Designing a minibinder against an HxlR family transcriptional regulator

Our target is an HxlR family transcriptional regulator from the Bacteroidota/Chlorobiota group.

Target sequence: MDTTKNISNPYTVTECKTFILPVRDVIDLLGGKWRLPIIIALSFKNHRFKELERQIEGITPRMLSKVLKDLEINGLVNRDVFKTTPITVEYSLTDYGKSLDKVIETVREWGLTHRQKIINK

Starting binder: SRDEEADAIIRELVRGYRRVLREARRRAREVAGSEDDQKLIVLAAIVAHLIYVRDVRRRFNASQ

All structures and binding effects here are computed predictions that experiments would have to confirm.

We begin with the binder mutations D7N/I9M/R58K, which score level with the starting design, our baseline. In helix 1, Asn7 trades a salt bridge with the target's Lys45 for a hydrogen bond, and Met9 rests on target Phe44 as isoleucine does. In helix 2, position 58 stays at the fringe of the interface. We keep the baseline until something scores above it.

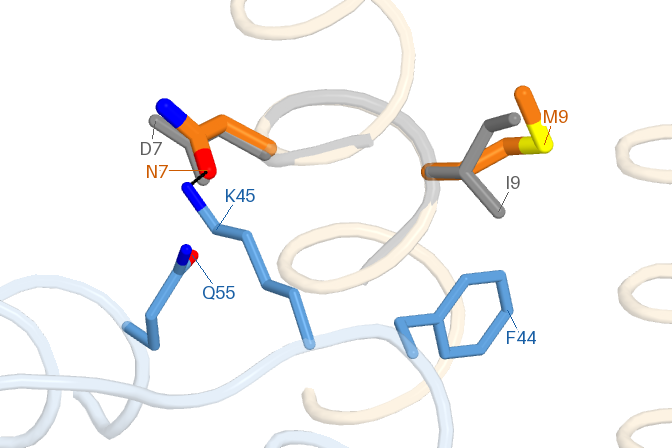
D7N and I9M beside target Phe44, Lys45 and Gln55, with old side chains gray, new ones orange and target residues blue. Only one of the repeated predictions is pictured each time, with dashes for its possible hydrogen bonds; the text follows the consensus of the predictions, so the two can differ.

Next, R54A, in helix 2, scores about the same as the baseline. Alanine gives up arginine's packing on the target's Asp101 and Glu105, and only grazes its Ile104. The salt bridge to Glu105 passes to the binder's Arg58, which may cushion the loss.

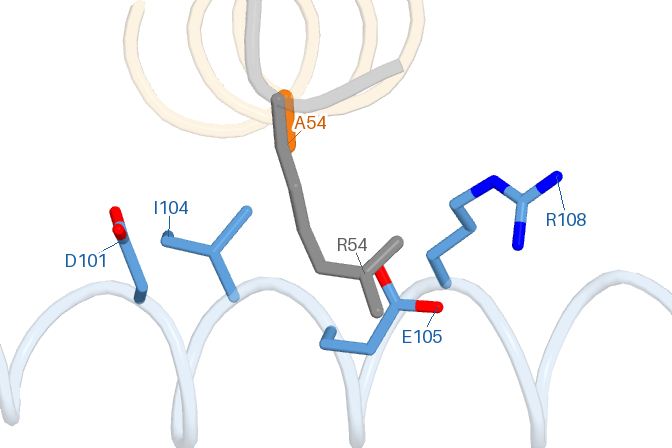
R54A with target Asp101, Ile104, Glu105 and Arg108.

With V47I, also in helix 2, the score holds steady. Valine only brushes the target's Ile104 and Val107, and isoleucine brushes Val107 alone, so the extra carbon seems to find little to grip.

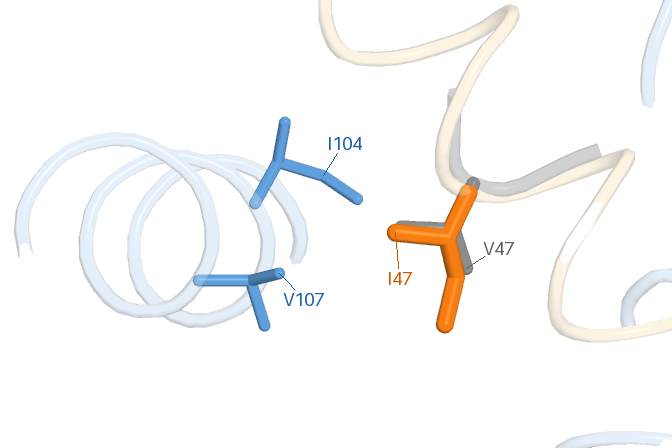
V47I near target Ile104 and Val107.

I9L/R11Q/I46V comes out even with the baseline. Leu9 still lies against the target's Phe44, Val46 against its Leu30, and position 11 remains peripheral. Those two hydrophobic contacts appear to tolerate modest changes of shape.

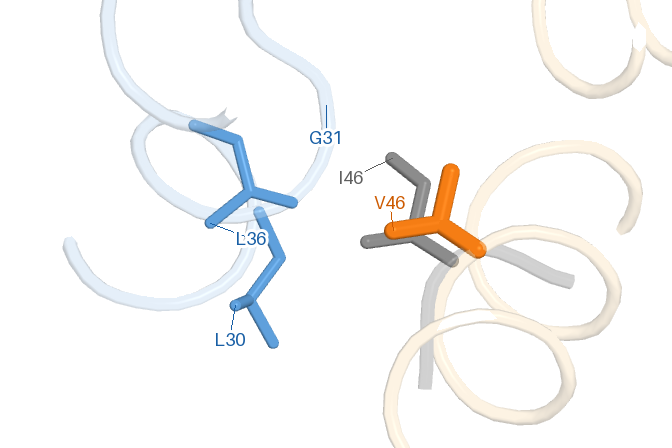
I46V with target Leu30, Gly31 and Leu36.

Now take D7S, which leaves the score essentially unchanged. Serine keeps the hydrogen bond to the target's Gln55 but loses the salt bridge to its Lys45. Together with the earlier asparagine, this suggests that the charge is dispensable.

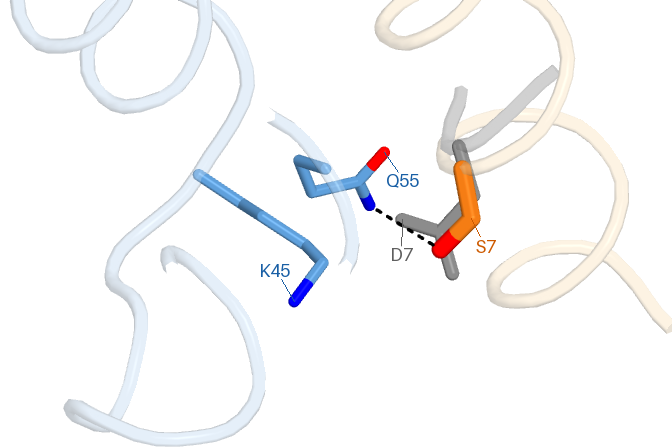
D7S beside target Lys45 and Gln55.

V14M, in helix 1, scores below the baseline. Valine sits against the target's Pro37, whereas with methionine the binder cannot be placed reliably. Perhaps a long side chain does not fit here, though we have no trustworthy contacts to check.

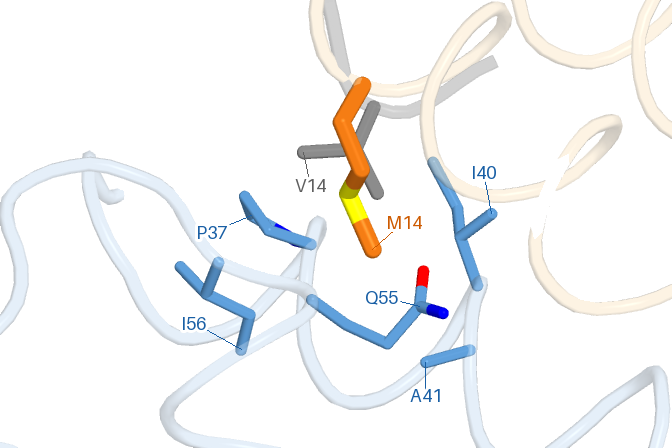
V14M among target Pro37, Ile40, Ala41 and Ile56.

The next design, L13K/L21S/D55E, falls below the baseline. Originally, Leu13 leans on target Phe44, Leu21 skims target Gly32 and Lys33, and Asp55 pairs with target Arg108. The mutant's binding arrangement is uncertain, and we cannot divide the blame among the mutations.

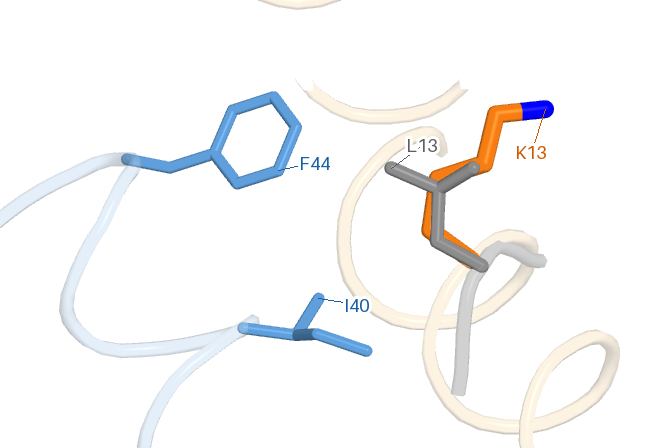
L13K with target Ile40 and Phe44.

What about L13R alone? It scores below the baseline, again without a dependable model of the complex. Arginine brings a charge to where leucine meets the target's Phe44 ring, so we can infer that this spot prefers a nonpolar side chain. That would also fit the lysine design.

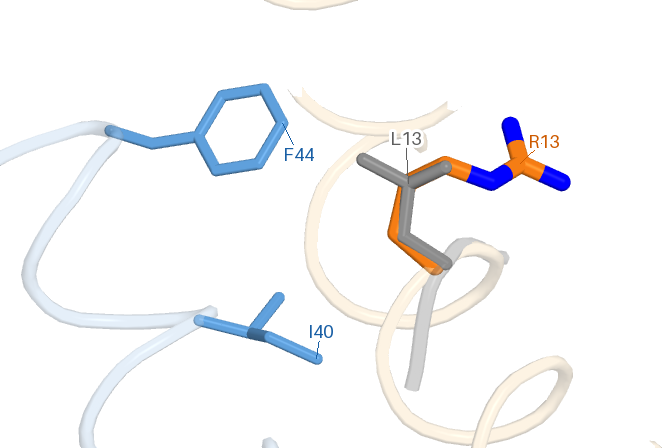
L13R with target Ile40 and Phe44.

Toward the end of helix 2, R57H scores below the baseline. Arginine lies along the target's Ser43 and Phe44, hydrogen bonds to that serine and forms a salt bridge with target Asp101. Histidine keeps Phe44 and bonds to the Ser43 backbone, but the salt bridge is gone, a plausible cost of a shorter, mostly neutral side chain.

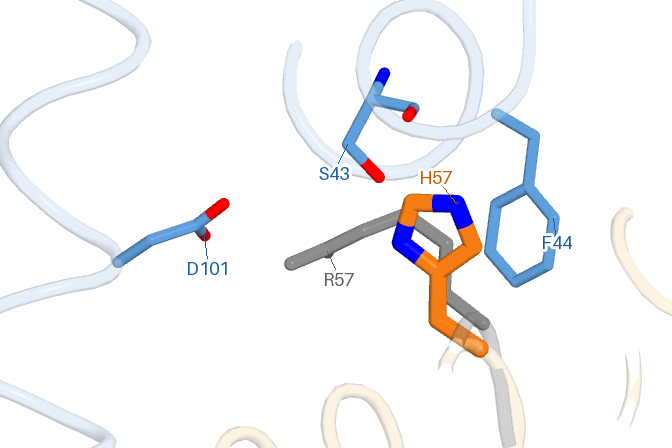
R57H beside target Ser43, Phe44 and Asp101.

V14S/Y17I/I46L lands below the baseline. Ser14 still touches the target's Pro37, though with a polar group. Ile17 stays on target Leu36 and Pro37 and adds Ile40, but lacks tyrosine's hydrogen bond to the target's Gly32 backbone. Leu46 moves from target Leu30 to Leu36, and the binder's Leu43 loses Leu30 too. Poorer hydrophobic coverage may be responsible, but no mutation is isolated.

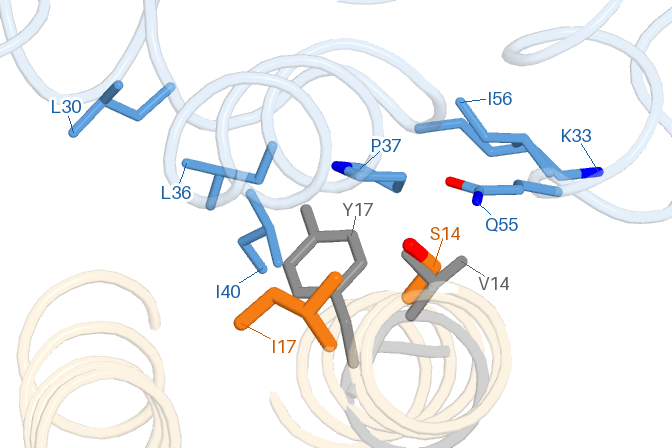
Y17I and V14S with target Leu30, Leu36, Pro37 and Ile40.

R54L scores above the baseline. Leucine keeps the packing on the target's Asp101 and Glu105, while the binder's Arg58 takes over both the Glu105 salt bridge and the unfavorable closeness to target Arg108. Alanine produces that same handover without a gain, so removing arginine is not enough, and leucine's larger nonpolar surface probably matters. We carry R54L forward in a new baseline.

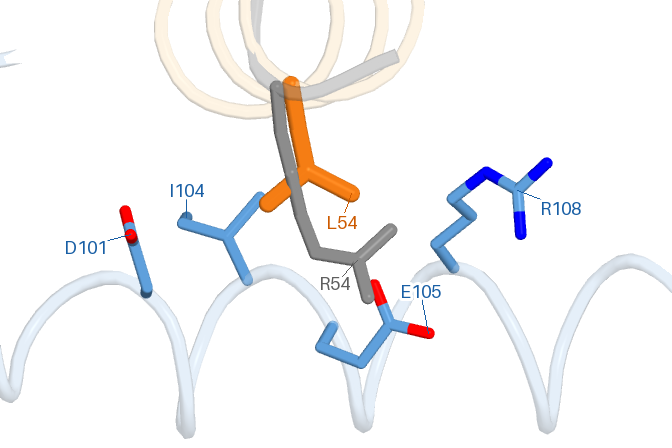
R54L with target Asp101, Ile104, Glu105 and Arg108.

Adding A28G, in helix 1, makes no real difference to the score. Neither alanine nor glycine has a lasting contact with the target, and we keep alanine.

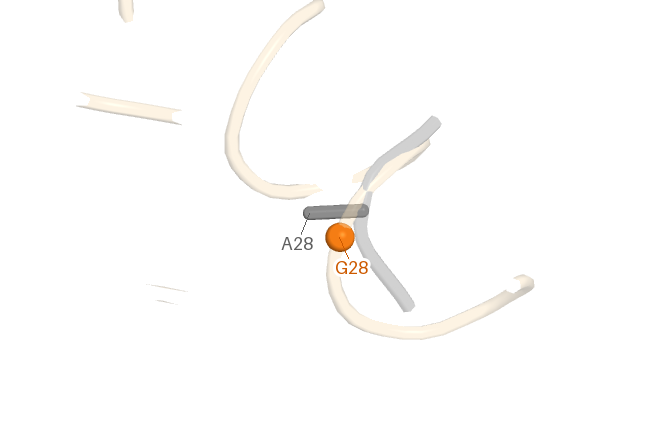
A28G, with no target residue near enough to show.

Y17H/R18M/H49F scores far above the baseline. His17 gives up tyrosine's hydrogen bonds to the target backbone, but keeps target Leu36 and Pro37 and adds Lys33. Met18 drops arginine's bond to the target's Glu57 backbone, removes a positive charge near its Lys33, and settles on its Trp34 and Pro37. The binder's Leu21 now meets Lys33 too, while Phe49, in helix 2, only grazes target Ile40. Less repulsion and more nonpolar packing could explain the gain, but the credit belongs to the set. All three mutations join the baseline.

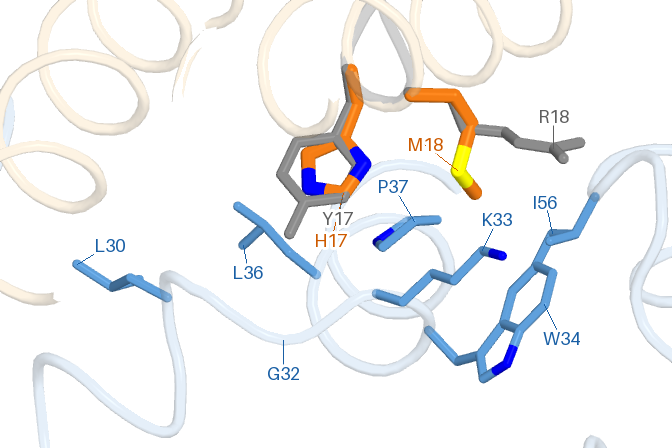
Y17H and R18M with target Lys33, Trp34, Leu36 and Pro37.

With L13I/V14W/V53L, the score drops far below this baseline. Before the change, Leu13 covers target Ile40 and Phe44, Val14 fits against target Pro37 and Ile56, and Val53 also meets Ile40. Afterward, no convincing bound arrangement emerges. Crowding by tryptophan would echo the methionine result at position 14, although the other mutations may contribute.

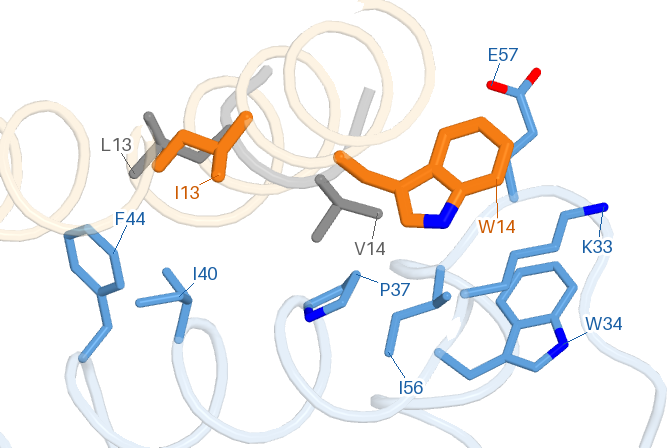
V14W and L13I among target Pro37, Ile40, Phe44 and Ile56.

R25Q, in helix 1, scores on a par with the baseline. Arginine donates a hydrogen bond to the target's Gly31 backbone, and glutamine makes no persistent contact, so that bond seems to add little. Arginine stays.

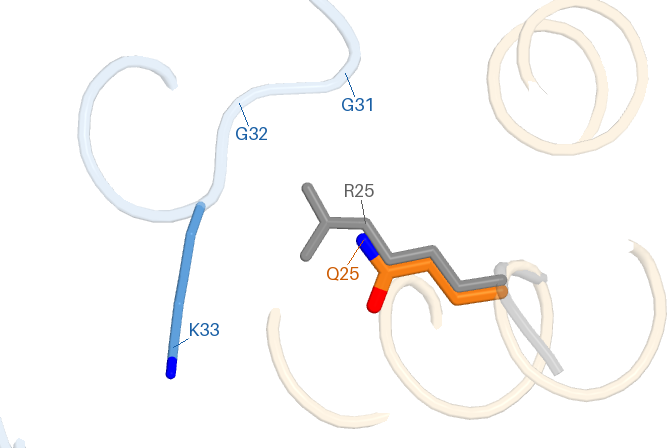
R25Q near target Gly31, Gly32 and Lys33.

R11V/H17F/R25P comes in far below the baseline. Val11 gains packing on the target's Gln55, but Phe17 loses target Lys33 and Pro25 loses the bond to target Gly31. Since glutamine sheds that bond harmlessly, proline's tendency to disrupt helices is a likelier cause, though we cannot separate it from the other mutations.

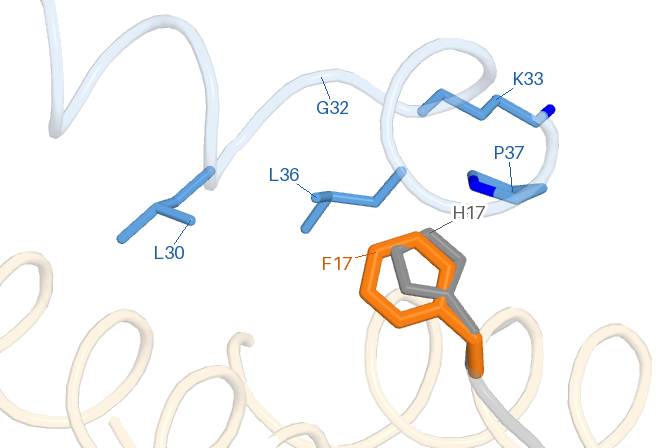
H17F with target Lys33, Leu36 and Pro37.

For R57T, the score is far below the baseline. Threonine keeps the target's Phe44 but loses its Ser43 and Asp101, and the binder's Leu50 slips off target Ile40. As with histidine, the result suggests that arginine's reach and charge matter here.

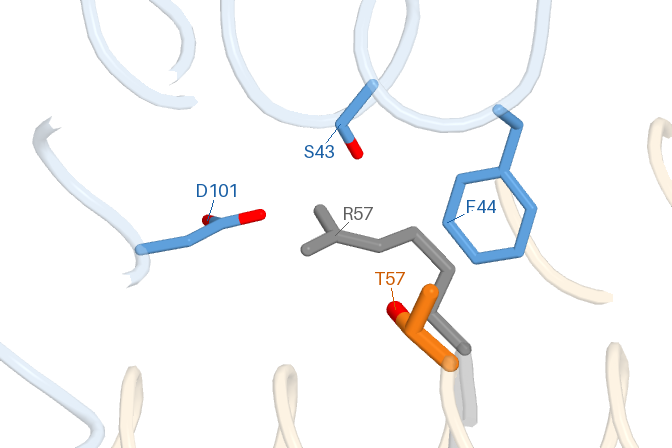
R57T beside target Ser43, Phe44 and Asp101.

The best design is therefore Y17H/R18M/H49F/R54L, which scores far above the start and has a confidently predicted interface.

Final binder: SRDEEADAIIRELVRGHMRVLREARRRAREVAGSEDDQKLIVLAAIVAFLIYVLDVRRRFNASQ

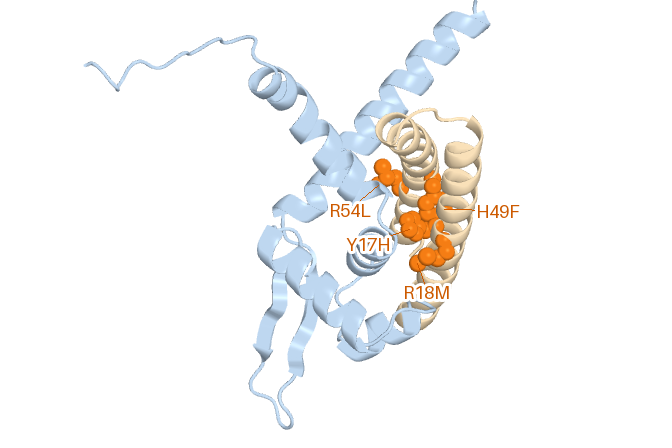
The final complex, with the target pale blue, the binder pale orange and the mutated side chains as orange spheres.

So what does this target want? The predictions favor two helices presenting a largely nonpolar face. On helix 1, that means Ile10 and Leu13 against the target's Phe44, and a compact Val14 against its Pro37. They also favor His17 and Met18, introduced together with Phe49, around target Lys33, Trp34 and Pro37.

On helix 2, the modelled interface rests on Leu43 and Ile46 at target Leu30, and on Leu50, Ile51 and Val53 across target Ile40 and Ile104. Leucine is preferred to arginine or alanine at binder position 54, while position 57 favors a long, positive arginine that reaches target Ser43 and Asp101.

Binder positions 7, 9 and 47 accept the modest changes tried. The predictions argue against charge at 13, bulk at 14, a shorter side chain at 57 and, less certainly, proline within helix 1.